Researcher: The target is an anti-anti-sigma factor from Actinophytocola.

Target sequence: MTSTGPEKSSPVTILIDGASGISVTGILDATTLPELNRAVLEFFDRAAGSEIDVLTLDLSTVSACDGAASAAVRHAQSVCADRAMALRVVPSEAVRQVMAPRR

Starting nanobody, numbered sequentially along the chain: QVQLVESGGGSVQAGGSLRLSCVASGDTDSIQTLGWFRQAPGKEREGVAALIVFFGTTYYADSVKGRFTVSLDNAKNTVYLQMNSLKPEDTALYYCAAGLYITPRLLVASEYQYWGQGTQVTVSA

Predicted structure:
Amino acid sequence: MTSTGPEKSSPVTILIDGASGISVTGILDATTLPELNRAVLEFFDRAAGSEIDVLTLDLSTVSACDGAASAAVRHAQSVCADRAMALRVVPSEAVRQVMAPRR
Amino acid sequence: QVQLVESGGGSVQAGGSLRLSCVASGDTDSIQTLGWFRQAPGKEREGVAALIVFFGTTYYADSVKGRFTVSLDNAKNTVYLQMNSLKPEDTALYYCAAGLYITPRLLVASEYQYWGQGTQVTVSA
């Protein structure tokens, strides 16, 4: 039986909402990306056999990020596609700026 | 609520080109996917092209690959369909659609929640 995860020294907080999604708060970069990718897989392990057909990836409280944000969403999309699941991404302004084409 | 308005349809001879536009308004931040669909008389509506907003990734029906290009201008909330090398078989009412989810089947109409009124494209032999 596993306890609550490690202490909150990480620059990112990831919450798996067993109802429908994953929320990410803080810094999403190459150093924190593996934690998010693991959470996506854990979400689907918990959801196995359920009627959940959408993953909401809530990045609205990501305060800083780099190209890892794109990698995280691409990974989530791939996992969803393998399971015939839909994905919804809610970006923060920081995430939008990293993904926006140069103007 | 999202509103979609298509324009740019018309008549052209085979081999010609047309560019369709679709302007989105309302809750445009909620849009995850944008698609172009078409329906010829007596036929079912079919997916033509789609785009995932977050990535800019595009998808095409086999029948239009290499001839049609979908693109998005986020600043104008406008999605385009550039149609080159048009064939009589491309004659249809073309619809713009917006989806709230990224789904495995982006060229399937039931995956889209908002629709425009359509713009007619007629390609003569």
């Amino acid at each position: 039986m596993t306890s609550t995860g490690p202490e909150k020294s990480s620059p990112v907080t990831i919450l798996i909402d067993g109802a429908s999604g994953i929320s990410v708060t803080g810094i999403l970069d190459a150093t924190t990306l593996p934690e998010l990718n693991r959470a996506v897989l854990e979400f689907f392990d918990r959801a196995a056999g359920s009627e959940i057909d959408v993953l909401t990836l809530d990045l609205s409280t990501v305060s800083a990020c780099d190209g890892a944000a794109s990698a995280a969403v691409r990974h989530a999309q791939s996992v969803c596609a393998d399971r015939a699941m839909a994905l919804r991404v809610v970006p923060s302004e920081a995430v939008r700026q990293v993904m926006a084409p140069r103007r | 609520q999202v509103q979609l308005v298509e324009s740019g349809g018309g008549s052209v001879q085979a081999g010609g080109s047309l560019r369709l536009s679709c302007v989105a308004s309302g809750d445009t931040d909620s849009i995850q996917t944008l698609g172009w669909f078409r329906q010829a008389p007596g036929k079912e509506r079919e997916g033509v092209a789609a785009l995932i907003v977050f990535f800019g990734t595009t998808y095409y029906a086999d029948s239009v690959k290499g001839r049609f290009t979908v693109s998005l201008d986020n600043a104008k909330n406008t999605v385009y369909l550039q149609m080159n090398s048009l064939k009589p078989e491309d004659t249809a009412l073309y619809y713009c659609a917006a989806g709230l989810y990224i789904t495995p089947r982006l060229l399937v109409a039931s995956e889209y929640q908002y629709w425009g009124q359509g713009t007619q494209v007629t390609v003569s032999a």

Modeller: Every structure here, and every gain, loss or tie, is a computed estimate rather than a measurement.

Researcher: Does the binder mutation Ile52→Tyr, in CDR2, weaken predicted binding?

Modeller: Yes, it does. Ile52 only grazes the target's Gln77, and tyrosine finds no lasting contact. Nearby, binder Phe54 loses the target's Val73, Val89 and Val95, so the larger ring may disturb its neighbour's fit.

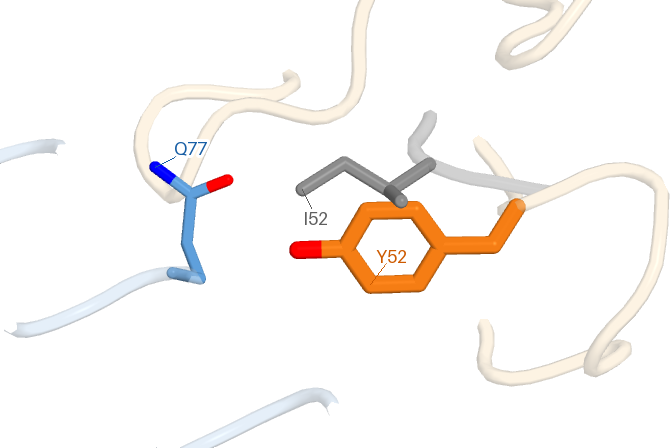
Ile52→Tyr beside Gln77, with the old side chain gray, the new one orange and target residues blue. In every panel, a dashed line is a polar contact in that particular model; a bond that most other predictions lack is treated as absent in the text.

Researcher: Would Phe54→Trp make a stronger or a weaker candidate?

Modeller: Neither; it seems equivalent. Phenylalanine rests on a hydrophobic target patch of Val73, Val89, Val95 and Met99. Tryptophan keeps Val89 and Met99 and reaches Pro91 instead of the others, apparently an even trade.

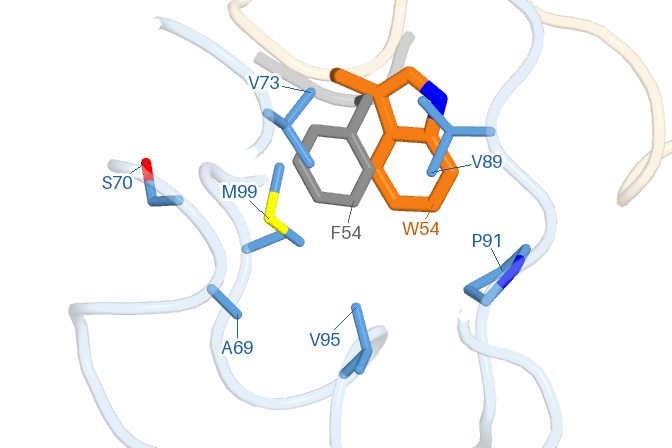
Phe54→Trp with the target's Val73, Val89, Pro91, Val95 and Met99.

Researcher: Good or bad for binding: Tyr101→Val, in CDR3?

Modeller: Good, by prediction. Tyrosine lies against the target's Val54 and Arg88, while valine touches Val54 and Ala86. A compact, branched side chain may suit these small, nonpolar strand residues better. This becomes the incumbent, the design to beat.

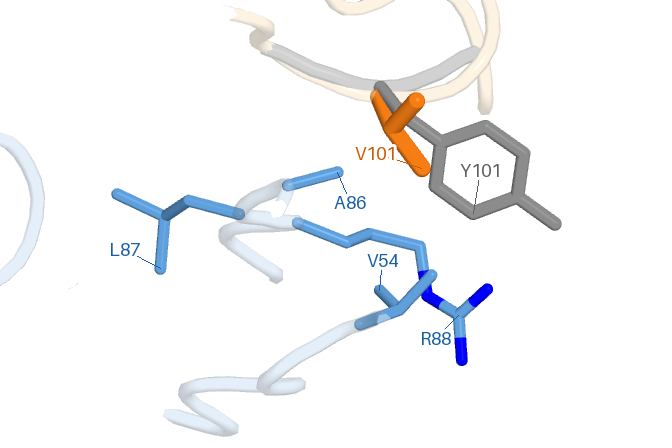
Tyr101→Val with the target's Val54, Ala86 and Arg88.

Researcher: Are Phe54→Leu, Gly56→Ser, Val101→Leu and Ile102→Phe together likely to be harmful?

Modeller: Yes, likely very harmful. The binder can no longer be placed reliably, so there are no new contacts to read. In the incumbent, Ile102 lies against the target's Leu87 and hydrogen-bonds to it, backbone to backbone. Bulkier residues at 101 and 102 might disrupt that pairing, but no single mutation can be blamed.

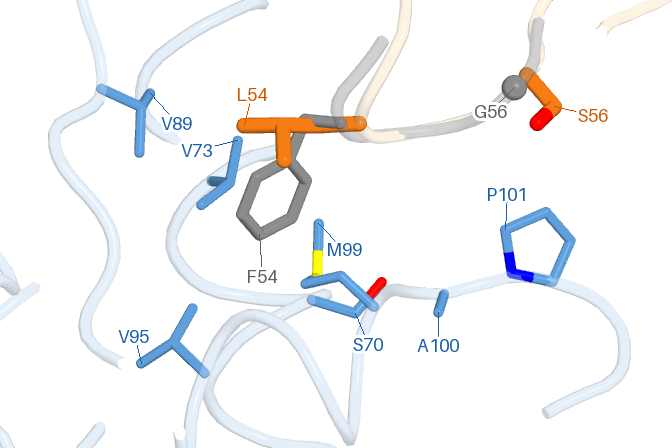
Phe54→Leu and Gly56→Ser with the target's Val73, Val89, Met99 and Ala100.

Researcher: Does combining Gln32→Asn, Phe54→Leu, Thr58→Ala and Val101→Pro weaken binding?

Modeller: Yes, in the prediction. In CDR1, Asn32 keeps glutamine's hydrogen bond to the target's Val89 backbone but loses its packing against Arg88 and Val89. Leu54 stays on the hydrophobic patch, and position 58 remains out of contact. Pro101 exchanges the target's Val54 for Arg88, and binder Ile102 stops packing against Leu87. The looser fit along that strand may matter, though the effects cannot be separated.

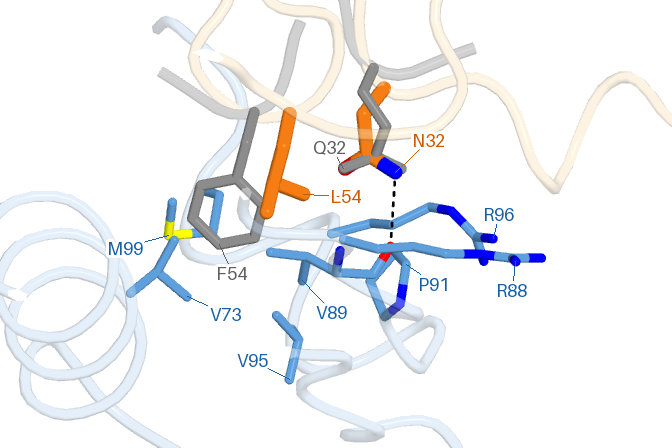
Phe54→Leu and Gln32→Asn with the target's Arg88, Val89, Pro91 and Met99.

Researcher: Would Phe54→Tyr be a stronger or a weaker candidate?

Modeller: Weaker, it seems. Tyrosine gains the target's Pro91 but gives up Val73, Val95 and a backbone hydrogen bond to Ala100. Tryptophan makes similar contacts without penalty, so perhaps the hydroxyl is poorly accommodated on this greasy surface.

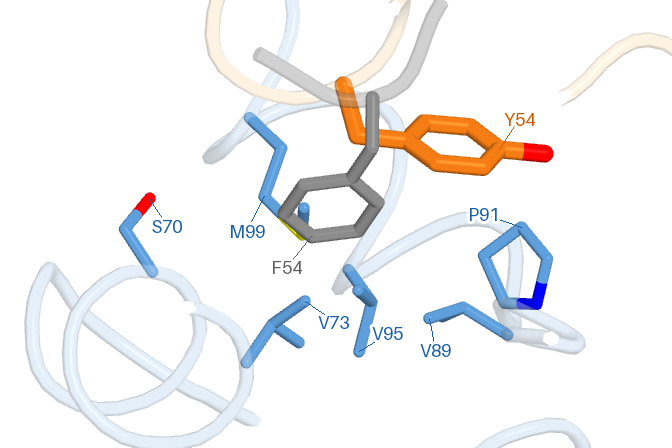
Phe54→Tyr with the target's Val73, Val89, Pro91, Val95 and Met99.

Researcher: Good or bad: Phe54→Tyr, Phe55→Val, Val101→Leu and Ile102→Phe together?

Modeller: Predicted to be very bad, with no dependable binding arrangement. Every changed position contacts the target in the incumbent, including Phe55 at the target's Val73 and Arg74. The CDR3 pair also appears in the earlier collapse, which makes it suspect without isolating it.

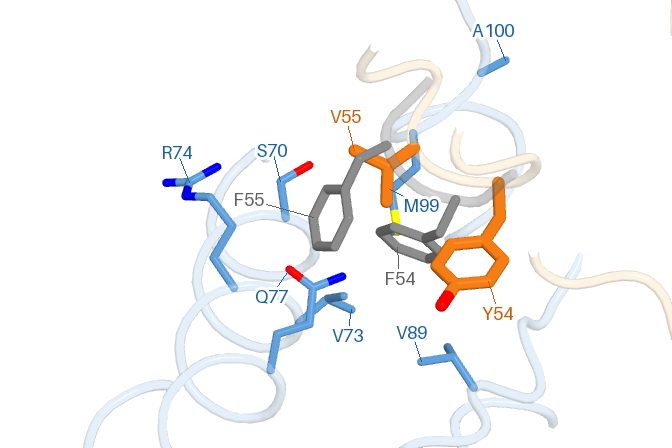
Phe54→Tyr and Phe55→Val with the target's Val73, Arg74, Val89 and Met99.

Researcher: Is Phe55→Leu likely to be harmful?

Modeller: No, likely beneficial. Leucine keeps the target's Val73 and Arg74 and adds Ser70, so it may fit this helix better than a flat ring does. Binder Tyr59 also gains a hydrogen bond to Gln77, and Pro104 a contact with Ala84. This is the new incumbent.

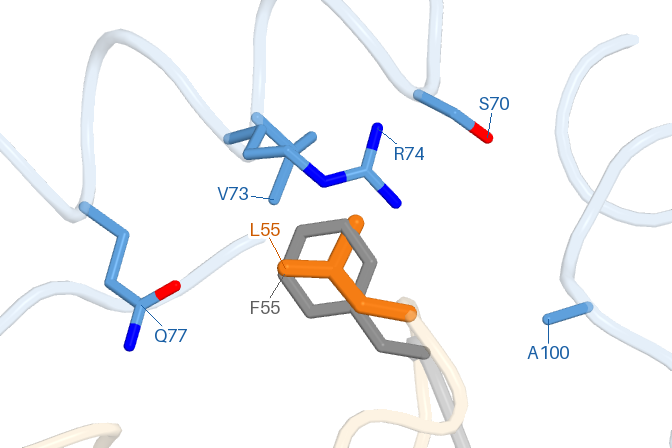
Phe55→Leu with the target's Ser70, Val73 and Arg74.

Researcher: Does Phe54→Leu on its own weaken binding?

Modeller: No, predicted binding looks unaffected. Leucine covers the target's Val89, Pro91 and Met99, giving up Val73, Val95 and the Ala100 hydrogen bond, while binder Leu55 shifts from Ser70 to Met99. The patch apparently does not require an aromatic ring. The incumbent keeps phenylalanine.

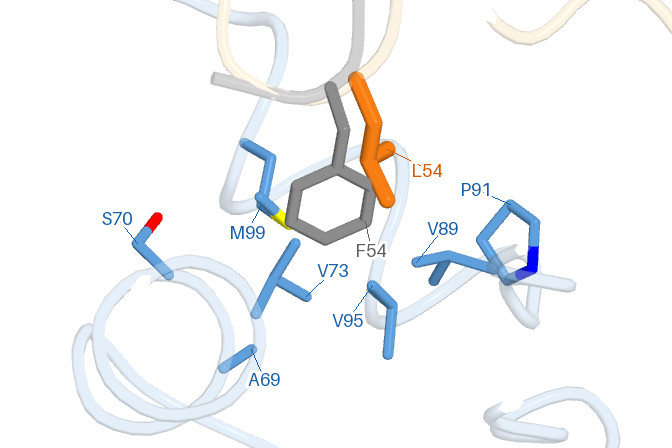
Phe54→Leu with the target's Val73, Val89, Pro91, Val95 and Met99.

Researcher: Would Tyr59→His, in CDR2, be stronger or weaker?

Modeller: Neither; it seems equivalent. Histidine loses tyrosine's hydrogen bond to the target's Gln77 and makes no replacement. That bond probably contributes little, perhaps because water can satisfy the same groups.

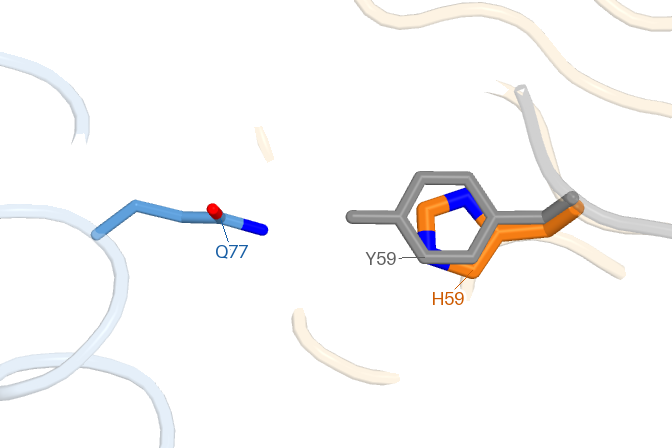
Tyr59→His beside the target's Gln77.

Researcher: Good or bad: Pro104→Leu, in CDR3?

Modeller: Bad, in the model. Proline nestles against the target's Ala81, Ala84 and Met85, whereas leucine keeps only Ala81. Binder Phe54 also loses its bond to Ala100. Proline's compact, rigid ring may both fit this spot and steady the loop.

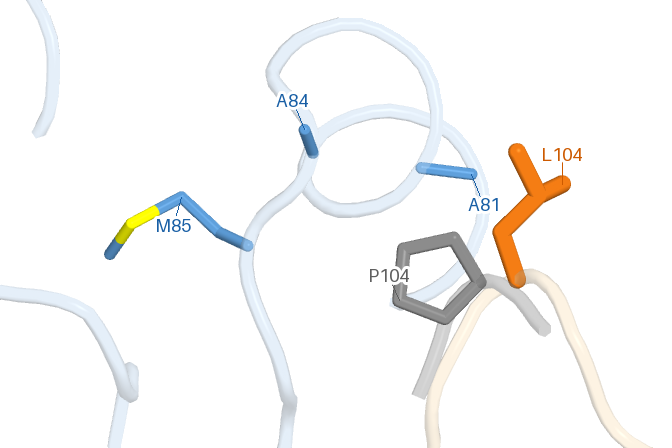
Pro104→Leu with the target's Ala81, Ala84 and Met85.

Researcher: Is Thr103→Leu, next door, likely to be harmful?

Modeller: No, likely neutral. Threonine merely brushes the target's Ala86, and leucine has no consistent partner. Elsewhere, losses such as binder Gln32's packing may be offset by gains such as Val101 reaching the target's Arg88.

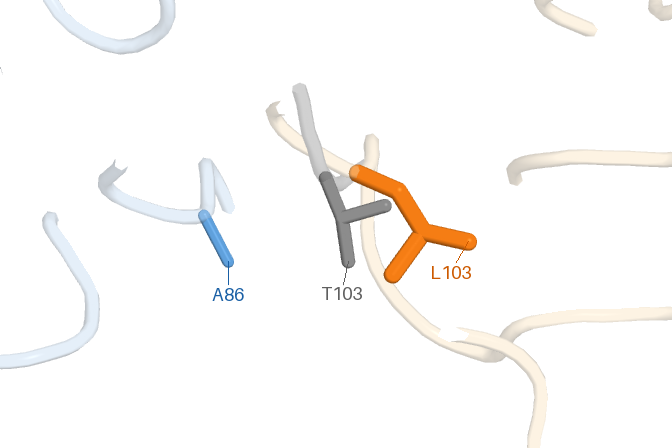
Thr103→Leu beside the target's Ala86.

Researcher: Does Asp29→Gln, in CDR1, weaken binding?

Modeller: No, it looks unaffected in the prediction. Aspartate forms a salt bridge with the target's Arg96, which uncharged glutamine hardly reaches. The charge pair seems dispensable here, as solvent-exposed ones often are.

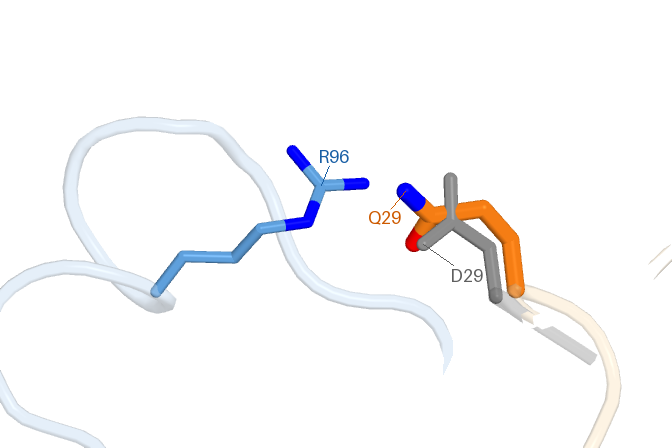
Asp29→Gln beside the target's Arg96.

Researcher: Would Ile102→Gly be stronger or weaker?

Modeller: Much weaker, it seems, with no credible placement of the binder. Isoleucine contacts the target's Gln77 and Leu87 while pairing with the Leu87 backbone. Glycine could still hydrogen-bond, but lacks a side chain and is far more flexible, so it probably cannot hold that pairing in place.

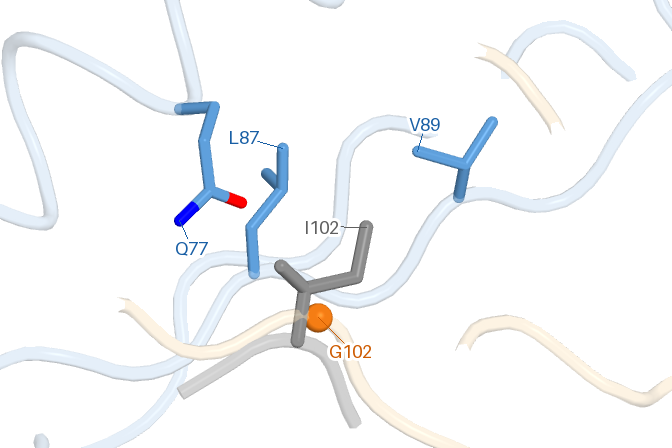
Ile102→Gly with the target's Gln77, Leu87 and Val89.

Researcher: Good or bad: Gln32→Tyr?

Modeller: Very bad, by prediction. Tyrosine retains the hydrogen bond and packing with the target's Val89 but loses Arg88. In CDR2, Phe54 loses Val95 and its Ala100 bond, and Leu55 loses Ser70. The ring may nudge the binder out of position, though these changes hardly explain so large a drop.

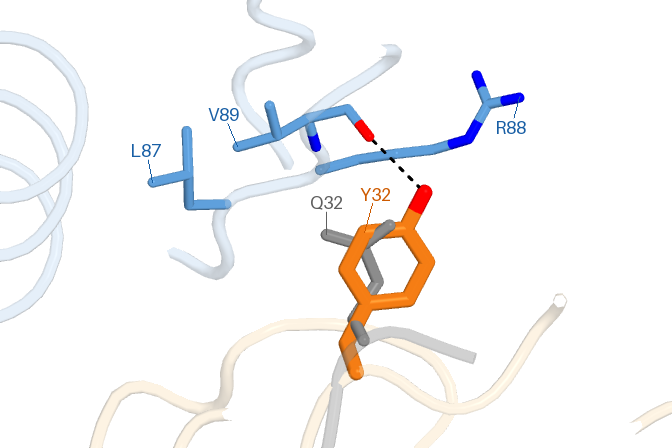
Gln32→Tyr with the target's Arg88 and Val89.

Researcher: Is Leu100→Ile, in CDR3, likely to be harmful?

Modeller: No, likely neutral. Either residue only skims the target's Arg88, so the different branching probably matters little. Contact with the target's Gln77 passes from binder Ile102 to Ile52.

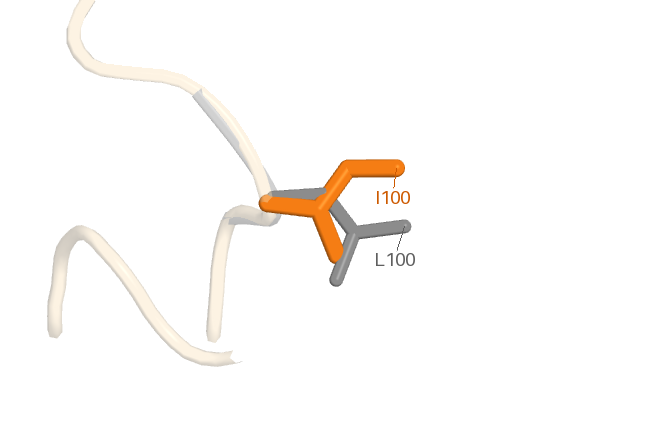
Leu100→Ile, with no target residue close enough to be drawn.

Researcher: Does combining Thr28→Ile, Thr33→Val, Phe54→Leu and Thr58→Pro weaken binding?

Modeller: No, it strengthens predicted binding, and becomes the incumbent. Unlike threonine, Ile28 leans against the target's Arg102, with which binder Asp29 gains a salt bridge. Framework Asn74 now reaches the target's Ala100. Leu54 and Leu55 shift as they do with Phe54→Leu alone, while positions 33 and 58 remain out of contact. Since that lone mutation is neutral, the gain probably involves the others, perhaps through the new hold on the target's tail, but none is isolated.

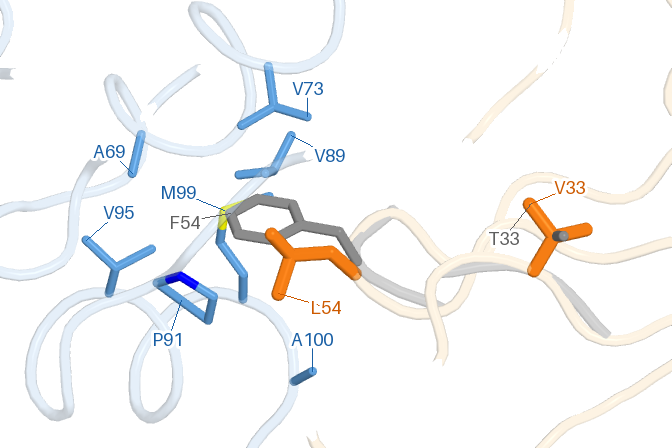
Phe54→Leu and Thr33→Val with the target's Val89, Pro91 and Met99.

Researcher: Which design is best overall?

Modeller: That last one, carrying Thr28→Ile, Thr33→Val, Phe54→Leu, Phe55→Leu, Thr58→Pro and Tyr101→Val. It is predicted to bind far better than the start, with a confidently modelled interface.

Final sequence: QVQLVESGGGSVQAGGSLRLSCVASGDIDSIQVLGWFRQAPGKEREGVAALIVLLGTPYYADSVKGRFTVSLDNAKNTVYLQMNSLKPEDTALYYCAAGLVITPRLLVASEYQYWGQGTQVTVSA

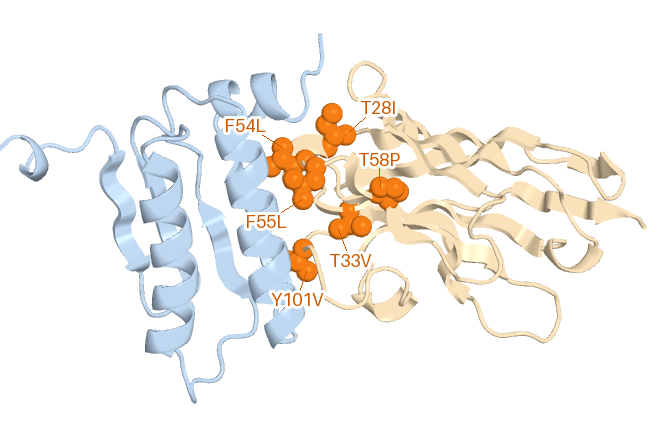
The whole final complex, with the target pale blue, the binder pale orange and side chains that differ from the start as orange spheres.

Researcher: What does this target want from a binder?

Modeller: The predictions favor a close fit along the target strand from Ala86 to Val89. On the binder, that means a compact valine at 101, isoleucine at 102 with its backbone paired to Leu87, and glutamine at 32 bonding to the Val89 backbone. Proline at 104 suits the target's adjoining Ala84 and Met85.

They also favor hydrophobic CDR2 side chains: phenylalanine, leucine or tryptophan at 54 over the target's Val89 and Met99, and leucine at 55 against Val73 and Arg74. Reaching the target's Arg102 from CDR1 may help, though that is less certain. Binder positions 29, 59, 100 and 103 tolerate the substitutions tried.

The predictions argue against tyrosine at binder positions 32, 52 or 54, glycine at 102 and leucine at 104, and cast suspicion on enlarging 101 and 102 together.